Antibody mutations against an Rrf2 family regulator

The target is an Rrf2 family transcriptional regulator from Pseudomonadota: MRLTAHTDYALRILLHVAVDPERLVSIAQVADAHAISRNHAMKVVNLLGNAGFLETVRGRNGGFRLGRPADQITLGEVVRLTEPNITPADCGNCLLQAACGLSAILRQAMSAFLAELDAHTLADAAAGTRLPFLLGVPS

The starting antibody Fv, with its heavy chain (HC) and light chain (LC) each numbered sequentially: VH: QVQLVQSGAEVKKPGASVKVSCKASGYTFTDHHMHWVRQAPGQGLEWMGYIFPKDGRTKYNEKFRGKATMTSDTSASTAYMELSSLRSDDTAVYYCARMNISSEALDYWGQGTTVTVSS VL: DIVMTQSPSTLSASVGDRVTITCKASQDIYNRLAWYQQKPGKAPKLLISDATYLESGVPSRFSGSGSGTEFTLTISSLQPDDFATYFCQQYFKYPWTFGQGTKLEIK

All structures and outcomes here are computed predictions, not measurements, and real binding may differ.

Round 1. Q: LC F92N: good idea or bad idea for binding? A: Bad idea; predicted binding drops. In CDR-L3, Phe92 rests against the target's Asn50, Ala51 and Leu81. The variant has no reliably modelled pose, but a small, polar asparagine probably covers this partly greasy patch poorly.

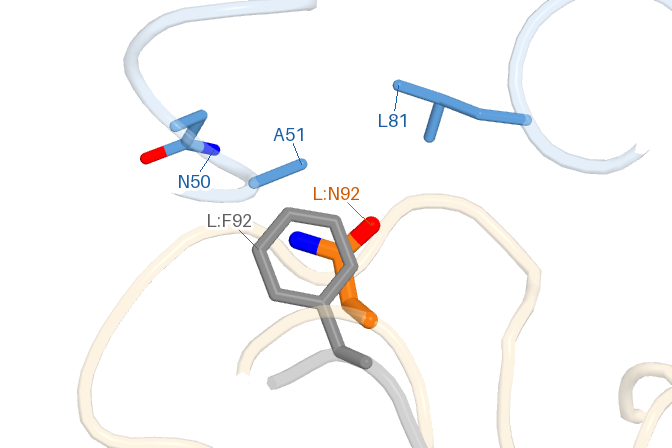
LC F92N, with the old side chain gray, the new one orange, and target residues Asn50, Ala51 and Leu81 blue. Throughout, dashed lines are the polar contacts of just the one model drawn; the text follows the consensus of the predictions, so the two can differ.

Round 2. Q: What does HC I101L do to the strength of the complex? A: It is predicted to weaken it greatly. Ile101 in CDR-H3 nestles against target Ser111 and Leu114, while its backbone hydrogen-bonds to target Arg80. Leucine is similarly greasy, yet yields no dependable pose, suggesting that isoleucine's branching close to the backbone matters.

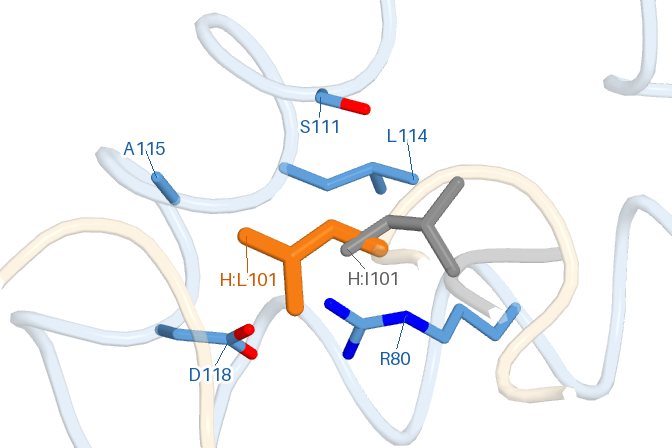
HC I101L with target Arg80, Ser111 and Leu114.

Round 3. Q: Is the LC Y53F variant worse at binding than the best design so far? A: Yes, far worse in the prediction. Tyr53 in CDR-L2 only grazes target Asp90, yet without its hydroxyl the antibody cannot be placed with confidence. So faint a contact doesn't explain the loss.

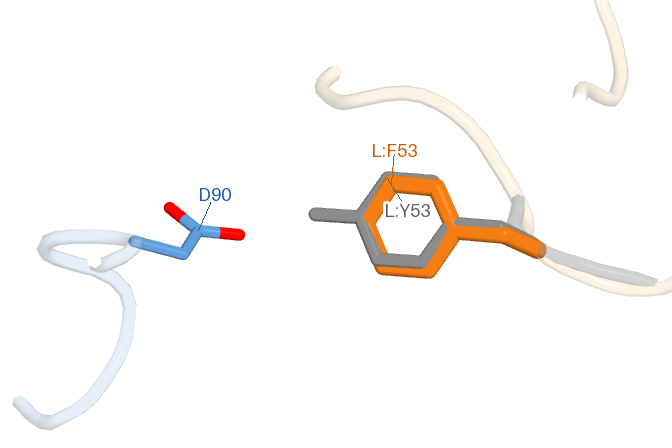
LC Y53F laid onto the earlier pose, with target Asp90.

Round 4. Q: Does LC R32Y disrupt the antibody's association with the target? A: Yes, severe disruption is expected. Arg32 in CDR-L1 hydrogen-bonds to the backbone of target Arg80. The variant's pose is uncertain, but a rigid tyrosine probably cannot reproduce the bond made by a long, flexible arginine.

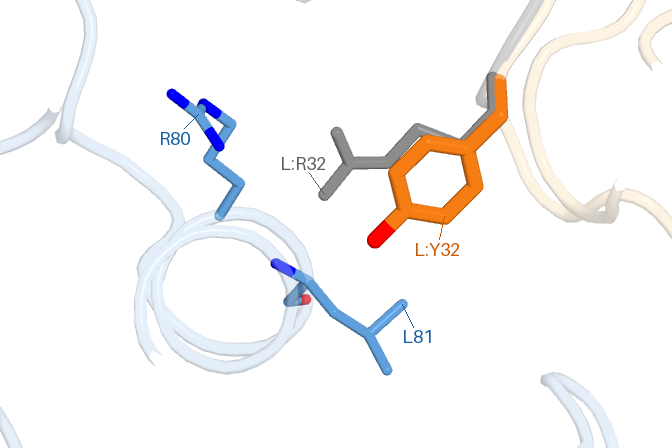
LC R32Y laid onto the earlier pose, with target Arg80 and Leu81.

Round 5. Q: Is HC H33A a good or a bad idea for binding? A: A bad one; computed binding falls sharply. His33 in CDR-H1 leans on Asp118 in a target helix. Alanine gives no trustworthy pose, perhaps because removing the polar ring leaves a gap beside that aspartate.

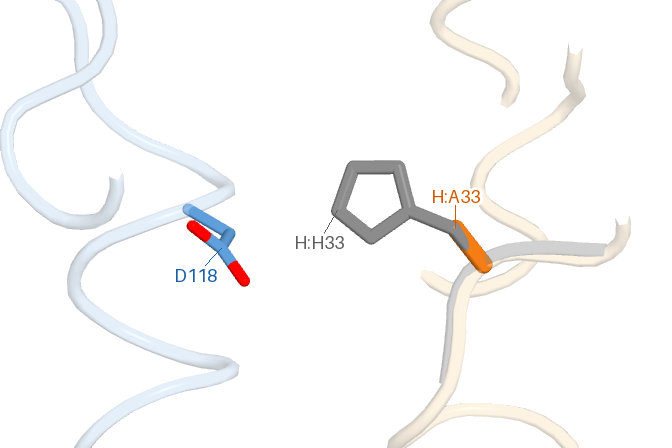
HC H33A laid onto the earlier pose, with target Asp118.

Round 6. Q: How does LC Y94L affect the strength of the complex? A: The modelled complex is much weaker. Tyr94 in CDR-L3 merely brushes target Glu77, and leucine leaves the pose unresolved. The ring may support the loop's shape, though the contacts offer no clear reason.

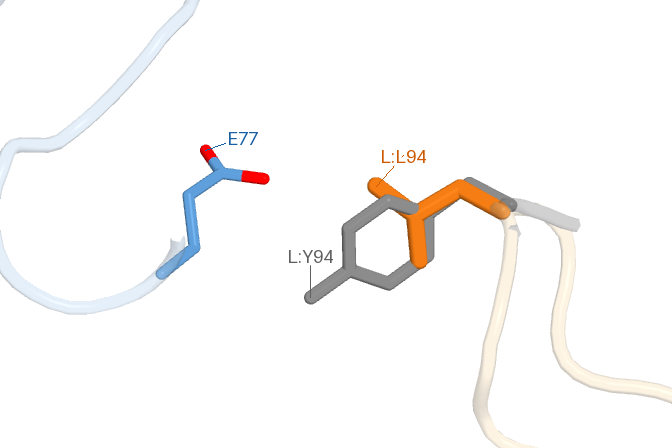
LC Y94L laid onto the earlier pose, with target Glu77.

Round 7. Q: Does the HC S102F variant bind worse than the best design so far? A: No, it is predicted to bind far better. Ser102 in CDR-H3 touches target Ile86 and hydrogen-bonds to its backbone. Phenylalanine trades that for contact with the target's loop residues Thr87 and Pro88 and helix residues Arg107, Met110, Ser111 and Leu114. Burying a ring between loop and helix likely outweighs the lost bond. The mutation is carried forward.

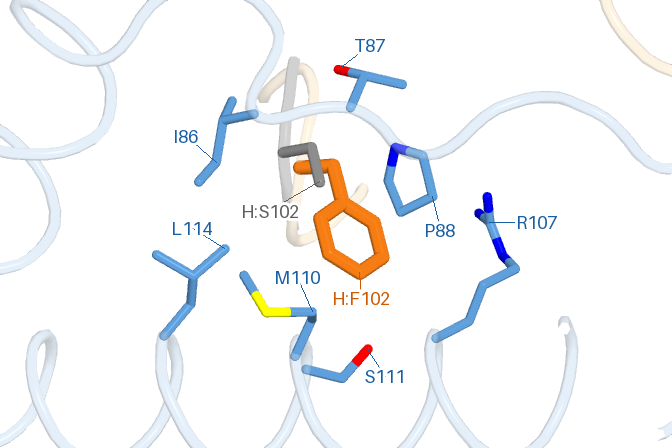
HC S102F with target Ile86, Thr87, Pro88, Arg107, Met110, Ser111 and Leu114.

Round 8. Q: Does LC Y30N disrupt association with the target? A: No, predicted association is about the same. Tyr30 in CDR-L1 lies against target Leu47, whereas asparagine only skims Leu47 and Leu81. Elsewhere, HC Glu104 gains a salt bridge to target Arg80, which may offset the lost packing. Tyr30 stays.

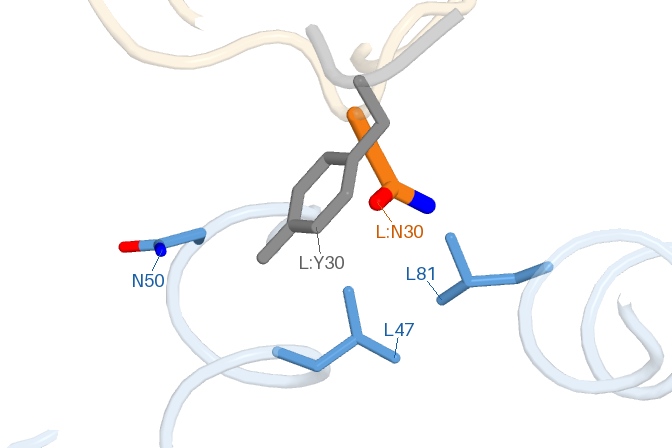
LC Y30N with target Leu47, Asn50 and Leu81.

Round 9. Q: And LC Y30F: good or bad for binding? A: Bad; expected affinity drops. Both rings press on target Leu47, so packing doesn't explain the difference. Since asparagine is tolerated, a polar group may matter more here than a ring. Tyr30 stays again.

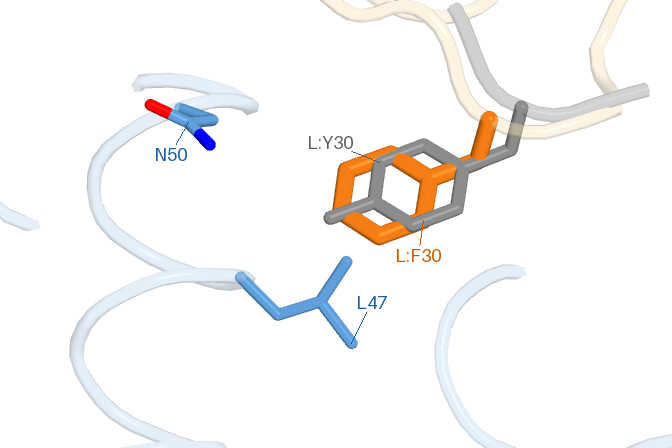
LC Y30F with target Leu47 and Asn50.

Round 10. Q: What does LC R32G do to the strength of the complex? A: It weakens the predicted complex drastically, and no convincing pose emerges. Glycine has no side chain to reach the backbone of target Arg80. With tyrosine also faring badly, arginine's reach and charge both look like plausible requirements.

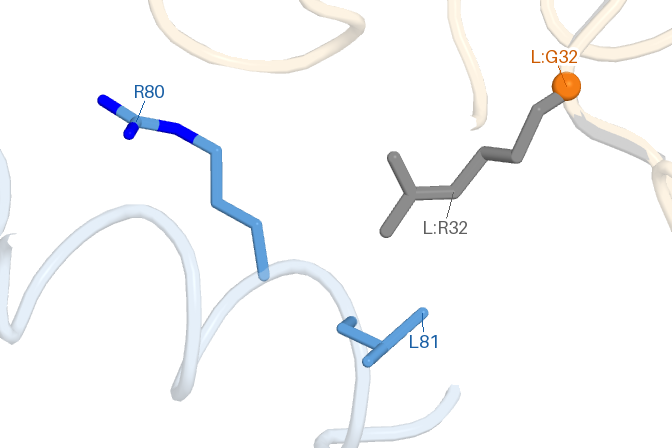
LC R32G laid onto the earlier pose, with target Arg80 and Leu81.

Round 11. Q: Is the LC F92L variant worse at binding than the best design so far? A: No, its computed binding is better. Leucine keeps phenylalanine's contacts with target Asn50 and Ala51 but gives up Leu47 and Leu81. Meanwhile, HC Glu104 gains a salt bridge to target Arg80, LC Tyr30 meets target Asn50, and LC Lys93 meets target Gly52. A smaller side chain that, unlike asparagine, stays hydrophobic may let its neighbors settle in. The mutation is kept.

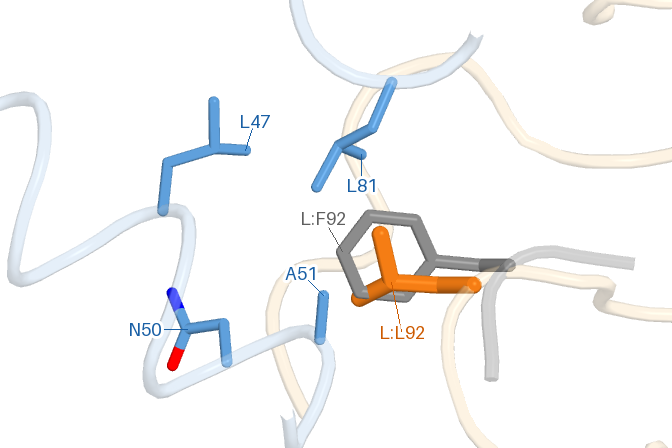
LC F92L with target Leu47, Asn50, Ala51 and Leu81.

Round 12. Q: Does HC D55K disrupt association with the target? A: No, it is expected to promote it. Asp55 in CDR-H2 hardly reaches target Asp118 and Ala119, while lysine sits against Ala119. Two contacts go: HC Lys54 with target Ala115, and LC Tyr30's packing against target Asn50. Swapping a negative charge for a positive one near Asp118 plausibly more than compensates. Lys55 is carried forward.

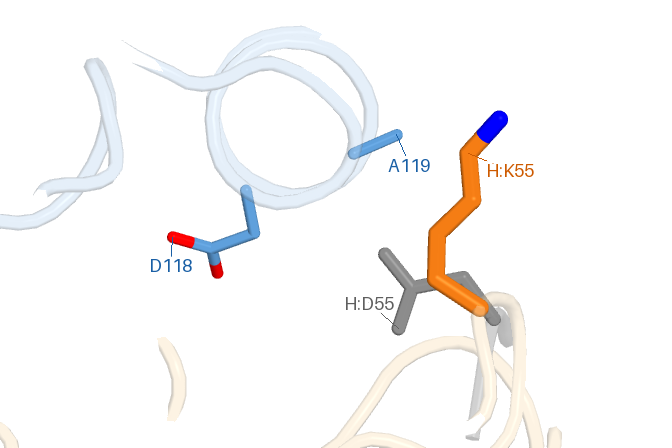
HC D55K with target Asp118 and Ala119.

Round 13. Q: LC K93F: good idea or bad idea? A: Bad idea; predicted binding falls steeply. Lys93 in CDR-L3 contacts target Ala51 and Gly52, and phenylalanine keeps only Ala51. Target Asn50 loses both its backbone hydrogen bond with LC Gln27 and its contact with LC Leu92, while HC Glu104 nears the like-charged target Glu77. These costs apparently exceed the benefit of HC Lys59 leaving the positive target Arg68 and hydrogen-bonding to target Gln72.

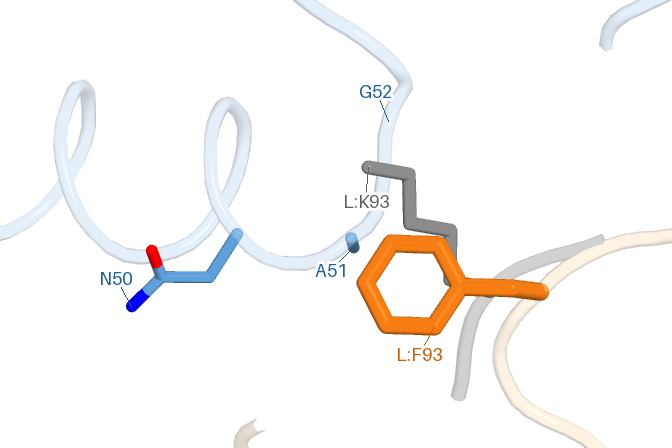
LC K93F with target Asn50, Ala51 and Gly52.

Round 14. Q: What does HC F102Y do to the strength of the complex? A: Nothing notable is predicted. Tyrosine occupies much the same site, adding contact with target Thr87 and exchanging packing against target Arg107 for a hydrogen bond to its backbone. LC Tyr30 also regains its packing against target Asn50. The ring seems to do most of the work, and Phe102 stays.

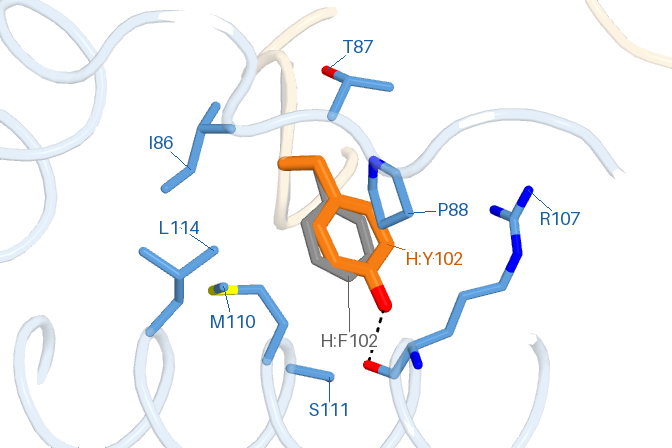
HC F102Y with target Thr87, Pro88, Arg107, Met110, Ser111 and Leu114.

Round 15. Q: Does the HC R57L variant bind worse than the best design so far? A: Yes, modelled binding is worse. Arg57 in CDR-H2 hydrogen-bonds to the backbone of target Asp118 and rests on target Thr121. Leucine's side chain cannot form that bond and only brushes target Asp71 and Thr74, which probably accounts for the drop.

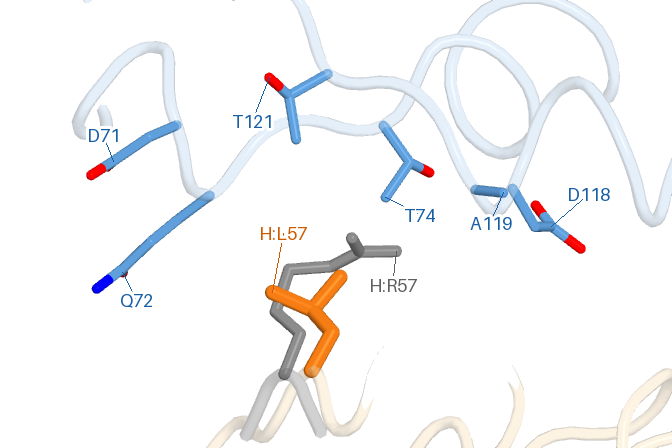
HC R57L with target Asp71, Thr74, Asp118 and Thr121.

The best design overall is HC S102F + LC F92L + HC D55K, predicted to bind far better than the start, in a confidently modelled pose: VH: QVQLVQSGAEVKKPGASVKVSCKASGYTFTDHHMHWVRQAPGQGLEWMGYIFPKKGRTKYNEKFRGKATMTSDTSASTAYMELSSLRSDDTAVYYCARMNIFSEALDYWGQGTTVTVSS VL: DIVMTQSPSTLSASVGDRVTITCKASQDIYNRLAWYQQKPGKAPKLLISDATYLESGVPSRFSGSGSGTEFTLTISSLQPDDFATYFCQQYLKYPWTFGQGTKLEIK

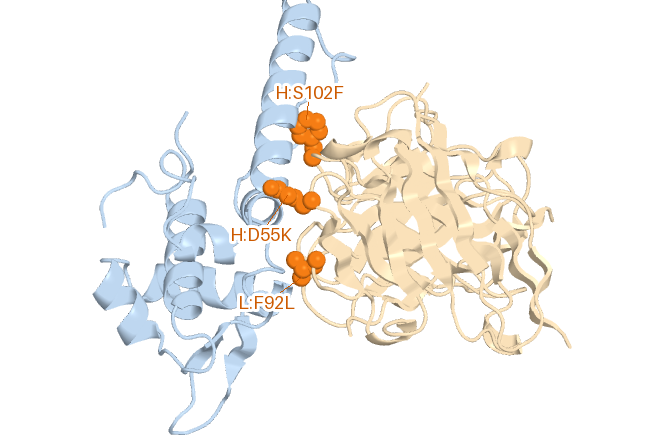
The final complex, with the target pale blue, the antibody pale orange and the side chains that differ from the start as orange spheres.

So what does this target want? At the center, the predictions favor an aromatic ring at HC 102, between target Pro88 and the helix bearing Met110 and Leu114, with isoleucine beside it at HC 101. Target Arg80 is held by the HC Ile101 backbone, the HC Glu104 salt bridge and LC Arg32. Around target Asp118 and Ala119, the predictions favor histidine at HC 33, lysine over aspartate at HC 55, and arginine at HC 57. Near target Asn50 and Ala51, they favor leucine at LC 92, lysine at LC 93, and a side chain with a polar group at LC 30.

The changes they disfavor include replacing either backbone-binding arginine, trimming HC His33, and putting phenylalanine at LC 30 or LC 93. Even mild-looking swaps deserve caution: leucine at HC 101 carries a large predicted cost, as do the replacements tried for the lightly contacting LC Tyr53 and LC Tyr94.